A protein surface that mixes exposed hydrocarbon with charged side chains poses a double problem: a binder must cover the nonpolar parts closely without stranding a charge away from water or a partner. The target here, an MPN domain-containing protein from unclassified Chloroflexota (possibly a single domain of it), presented such a surface to an antibody Fv. All structures and outcomes reflect a computational view of the interface, and none was measured in the laboratory.

Target sequence: MGKLIIPIDIATKVLGYVKEKFPEESCGLLAGFDNKVTIEIPITNQLHSPIKYFMDPMELFKALEKIETLKLDLLGIFHSHPKGPPRPSETDIKEFLYPEVATIICYPESNNWKMKAFLIEHDCYTEMELVIG

Starting design: VH: QVQLVQSGAEVRKPGASTKVSCKASGYTFTYYIIHWVRQAPGQGLEWMGIIAPGDAKATYAQKLQGRVTMTRDTSTSTVYMELSSLRSEDTAVYYCARIDLGMMISPPDNMYWGQGTLVTVSS VL: QSVLTQPSSVSGTPGQRVTISCSGSSSDRGIALVNWYQQLPGTAPKLLIYGTKPGESGVPDRFSGSKSGTSASLAISGLQSEDEADYYCAAMDLRPFIHVFGGGTKLTVL

Residues are numbered sequentially along each chain. HC and LC mark the antibody's heavy and light chains, and unprefixed residues belong to the target. In the starting model, the antibody covered Leu60, Phe61 and Leu64 on a target helix and reached across to Leu97 and Tyr98 in a loop, with salt bridges to Lys62, Glu65 and Asp73.

The first candidate had tryptophan in place of HC Tyr31, glutamate in place of HC Asp55 and phenylalanine in place of LC Lys53. In silico, its affinity declined relative to the starting design. The original residues had, respectively, lain against Gln46, paired with Lys62 and hydrogen-bonded to the backbone of Lys94. Phenylalanine cannot donate that bond, but the complex could not be modelled reliably, so the cause remained open.

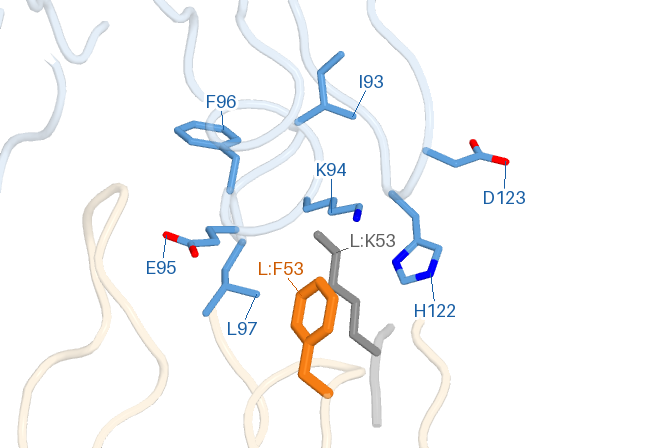
Phenylalanine in place of LC Lys53 near Lys94 and Leu97, with the old side chain gray, the new one orange and target residues blue. Here and below, any dashes link polar atoms that lie close in one sampled model; the discussion ignores those that don't recur across predictions.

With threonine in place of HC Asp55, serine in place of HC Gly102 and tyrosine in place of LC Leu94, predicted binding was worse. No dependable structure emerged. Threonine gave up the charge that had paired with Lys62, and tyrosine may have fitted poorly where leucine had met Leu64 and Tyr98.

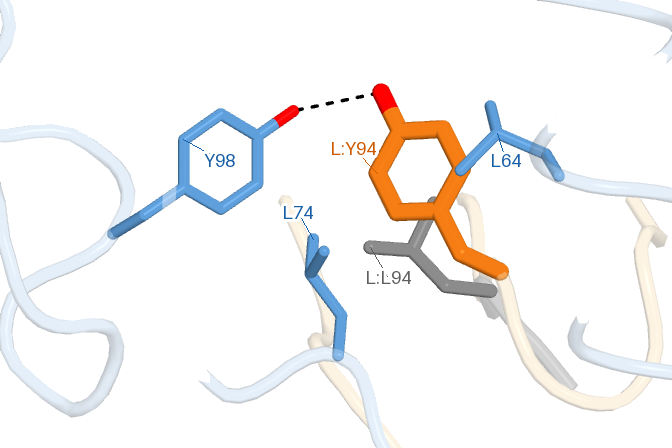
Tyrosine in place of LC Leu94, beside Leu64, Leu74 and Tyr98.

The next candidate put tryptophan in place of both HC Ala52 and LC Arg95, and methionine in place of both HC Leu101 and LC Leu33. On this prediction, the changes would make binding weaker. The arrangement of the complex was again uncertain. Tryptophan may have been too large for alanine's space against Met58 and Phe61, and it could not reproduce the arginine's salt bridge to Asp73.

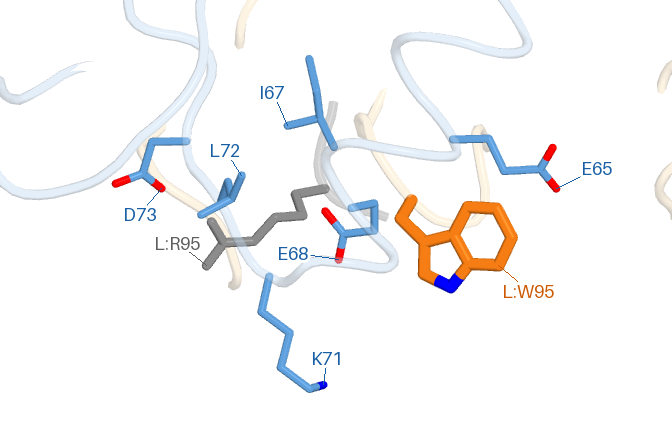
Tryptophan in place of LC Arg95, near Glu68, Leu72 and Asp73.

When threonine was introduced in place of HC Ile50, glutamate in place of HC Gly102 and tyrosine in place of HC Ser106, predicted binding declined. Isoleucine had rested on Phe61, while the other two had only grazed the target. Less nonpolar cover for Phe61, or a charge beside Leu97 and Tyr98, might account for this, although no trustworthy model was obtained.

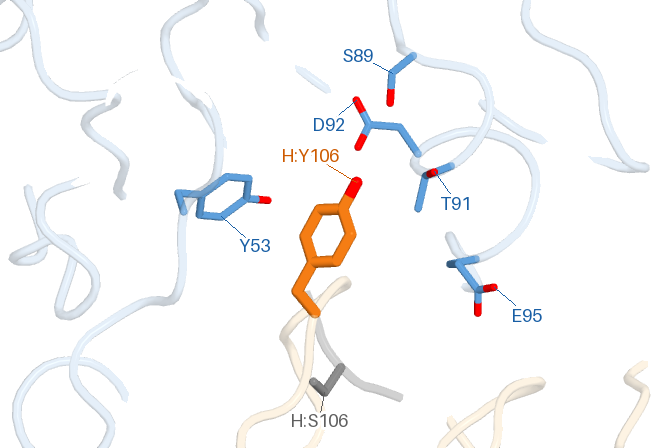
Tyrosine in place of HC Ser106, near Tyr53, Thr91 and Glu95.

Applied to the still unchanged starting design, arginine in place of both LC Pro54 and LC Phe97 was predicted to be beneficial. LC Phe97, in the third hypervariable loop, had contacted Phe61 and Leu64. Arginine kept the Phe61 contact and added a salt bridge to Glu65, despite lying near the like-charged Lys62, while LC Pro96 settled against Phe61 and Leu64. LC Arg95 lost its bridge to Asp73. Because LC Arg54 made no persistent contact, LC Arg97 seemed the likelier contributor, its long stem and charged tip suiting a nonpolar patch with an acidic edge. This became the best design so far.

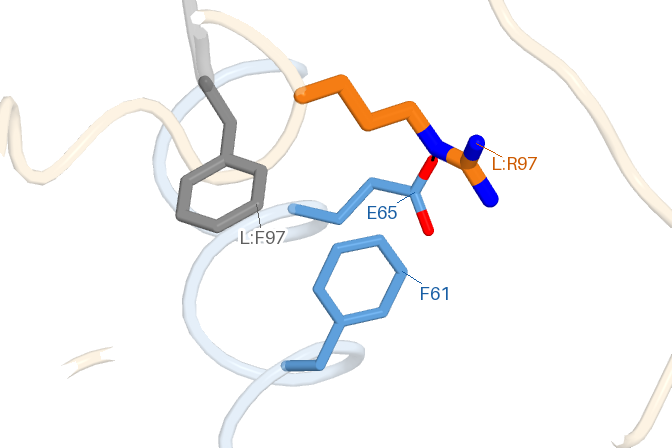
Arginine in place of LC Phe97 beside Phe61 and Glu65, with the old binder superposed on the new pose.

A further candidate had valine in place of HC Gly102 and aspartate in place of both LC Thr52 and LC Pro96. Its computed affinity fell far below that of the best design so far. The glycine backbone had hydrogen-bonded to Tyr98, the threonine had made no lasting contact, and the proline had lain against Phe61, Leu64 and Glu65. No reliable structure resulted, but aspartate would plausibly suit that last, nonpolar and acidic setting poorly.

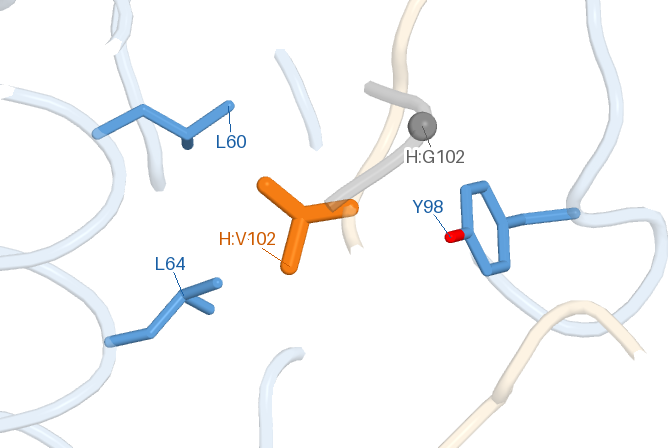
Valine in place of HC Gly102, near Leu60, Leu64 and Tyr98.

With valine in place of both HC Ala52 and HC Gly102, and glutamine in place of HC Met104, modelled binding was better. HC Val52 reached Phe61 as well as Met58. Where methionine had touched Met55, glutamine also met Phe54 and Leu60, and its amide hydrogen-bonded to the Met55 backbone. HC Val102 lost glycine's bond to Tyr98, so the gain probably came from the other two changes. All three were carried forward.

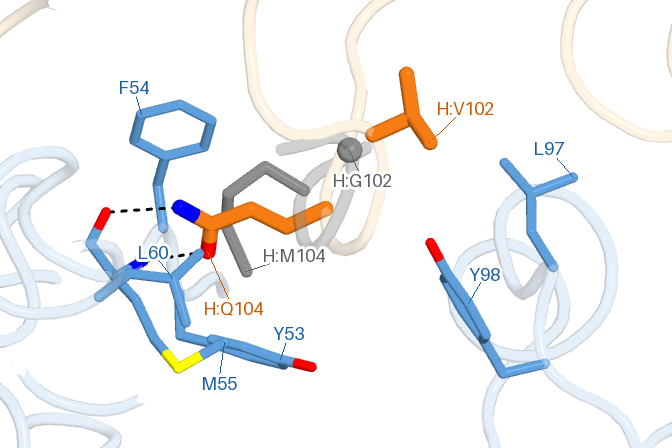
Glutamine in place of HC Met104 and valine in place of HC Gly102, with Phe54, Met55, Leu60 and Tyr98.

Valine was next tried in place of LC Glu56, together with serine in place of LC Arg97. On this prediction, binding would be much weaker. Neither residue at LC position 56 engaged the target, whereas serine forfeited arginine's hold on Phe61 and Glu65. The antibody shifted, and HC Met103 lost Leu60 and Leu64, suggesting that the arginine had helped to seat the wider interface.

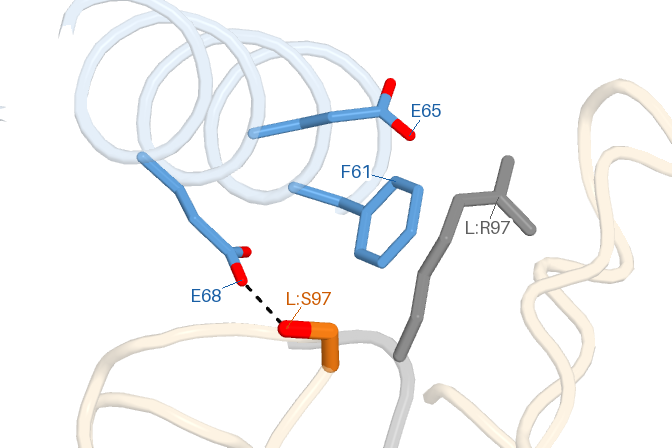
Serine in place of LC Arg97, near Phe61, Glu65 and Glu68.

When glycine was introduced in place of LC Arg29 and leucine in place of LC Lys53, predicted binding held steady. The arginine had only brushed the target. Leucine lost the lysine's hydrogen bond to the Lys94 backbone and its contact with Leu97, but LC Arg54 took over both, which may explain the tolerance. The changes were not retained.

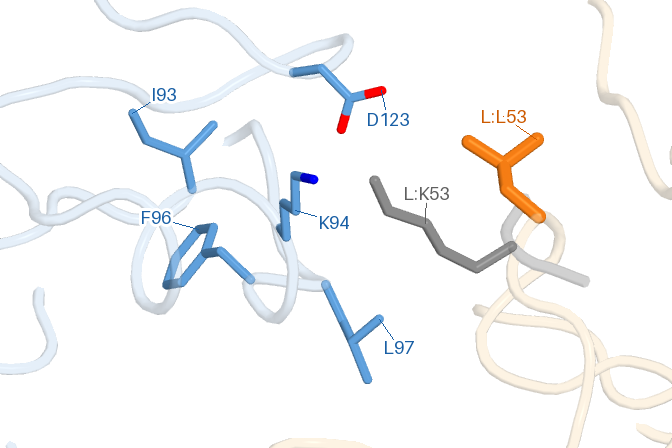
Leucine in place of LC Lys53, near Lys94, Phe96 and Leu97.

Serine in place of HC Thr30, with lysine in place of HC Ile50, was predicted to be strongly detrimental. Serine, like threonine, scarcely reached Met58. Lysine, however, abandoned Phe61, and as the antibody moved, HC Val52 lost that ring too. Together with the earlier threonine, this suggested a need for a nonpolar side chain at HC position 50.

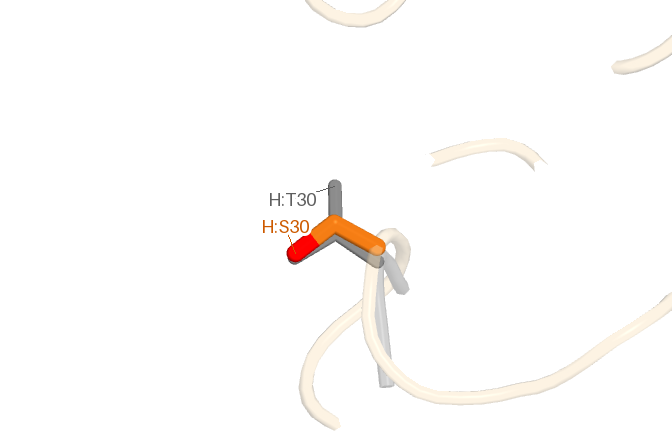
Serine in place of HC Thr30, with the old binder superposed on the new pose and no target residue near enough to draw.

Another candidate had aspartate in place of HC Tyr31, alanine in place of HC Ile33, arginine in place of LC Ile31 and aspartate in place of LC Thr52. In silico, its affinity improved over the best design so far. HC Asp31 replaced tyrosine's contact with Gln46 by a hydrogen bond and kept the backbone bond to Met58, although it lay near the like-charged Asp56. LC Arg31 reached Pro99, where isoleucine had made no stable contact, and LC Arg54 took over the Lys94 backbone from LC Lys53. Alanine largely surrendered Phe61, and LC Asp52 stayed out of contact. The new contacts may have outweighed the losses, but no change was isolated, and all four were kept.

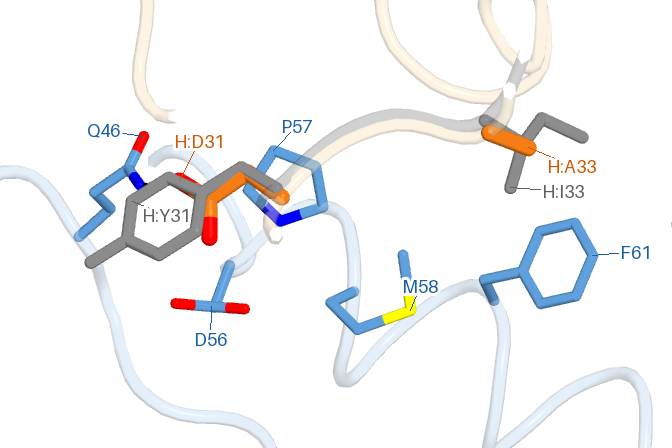
Aspartate in place of HC Tyr31 and alanine in place of HC Ile33, with Gln46, Asp56, Met58 and Phe61.

With glutamate in place of HC Asp31, isoleucine in place of HC Val52, histidine in place of LC Arg29 and tyrosine in place of LC Leu94, computed binding was far worse. Glutamate lost the hydrogen bond to Gln46 yet remained near Asp56. Histidine lost the Lys71 contact and Asp73 salt bridge that arginine had by then acquired. Tyrosine exchanged Tyr98 for Leu64, while isoleucine kept valine's partners. Several losses may therefore have added up.

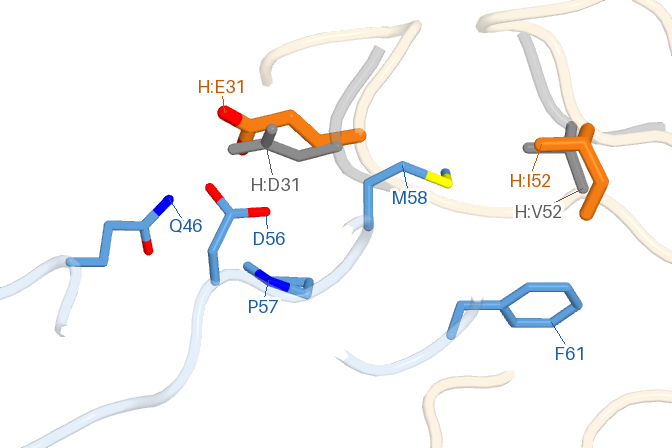
Glutamate in place of HC Asp31 and isoleucine in place of HC Val52, with Gln46, Asp56, Met58 and Phe61.

Histidine was then put in place of LC Arg95 and methionine in place of LC Pro96. On this prediction, binding would be considerably weaker. Histidine still touched Glu68 and added Thr69, but methionine kept none of proline's contacts with Phe61, Leu64 and Glu65. The antibody shifted, and HC Ile50 left Phe61. Proline's compact ring may both have fitted the helix and fixed the shape of its own loop.

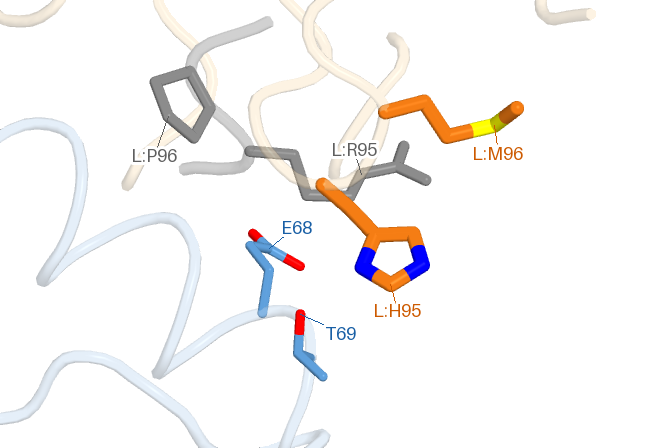
Methionine in place of LC Pro96 and histidine in place of LC Arg95, near Glu68 and Thr69, with the old binder superposed on the new pose.

When aspartate was introduced in place of both HC Leu101 and LC Arg31, predicted binding declined sharply. The leucine had nestled among Leu60, Phe61 and Leu64, and the arginine had contacted Pro99. No credible complex was modelled, but burying a carboxylate among those nonpolar helix residues would be expected to be costly.

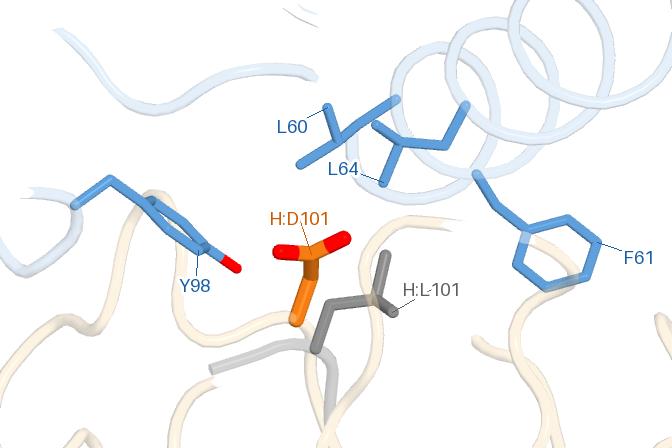
Aspartate in place of HC Leu101, beside Leu60, Phe61, Leu64 and Tyr98.

The best design overall thus combined the changes of the fifth, seventh and eleventh candidates. Its interface was modelled with confidence, and it was predicted to bind far better than the starting design.

Final design: VH: QVQLVQSGAEVRKPGASTKVSCKASGYTFTDYAIHWVRQAPGQGLEWMGIIVPGDAKATYAQKLQGRVTMTRDTSTSTVYMELSSLRSEDTAVYYCARIDLVMQISPPDNMYWGQGTLVTVSS VL: QSVLTQPSSVSGTPGQRVTISCSGSSSDRGRALVNWYQQLPGTAPKLLIYGDKRGESGVPDRFSGSKSGTSASLAISGLQSEDEADYYCAAMDLRPRIHVFGGGTKLTVL

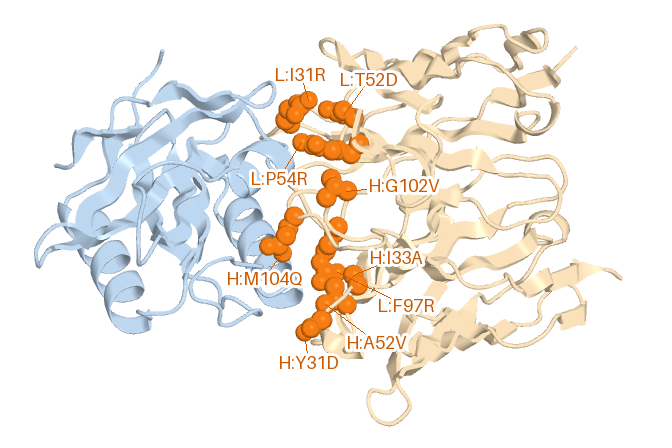
The final complex, with the target pale blue, the binder pale orange and side chains that differ from the start shown as orange spheres.

Although changes were never tested singly, the predictions favored close nonpolar cover of Leu60, Phe61 and Leu64, supplied by HC Ile50, Val52, Leu101 and Met103 and by LC Pro96, with LC Leu94 against Leu74 and Tyr98. Around this core they favored polar groups of suitable reach: LC Arg97 spanning Phe61 and Glu65, HC Asp55 paired with Lys62, HC Asp31 bonded to Gln46, and HC Gln104 and LC Arg54 bonded to the backbones of Met55 and Lys94. They disfavored designs with charged residues at HC positions 50 and 101, bulky rings at HC position 52 or LC position 94, replacements for LC Pro96, or a short side chain in place of LC Arg97.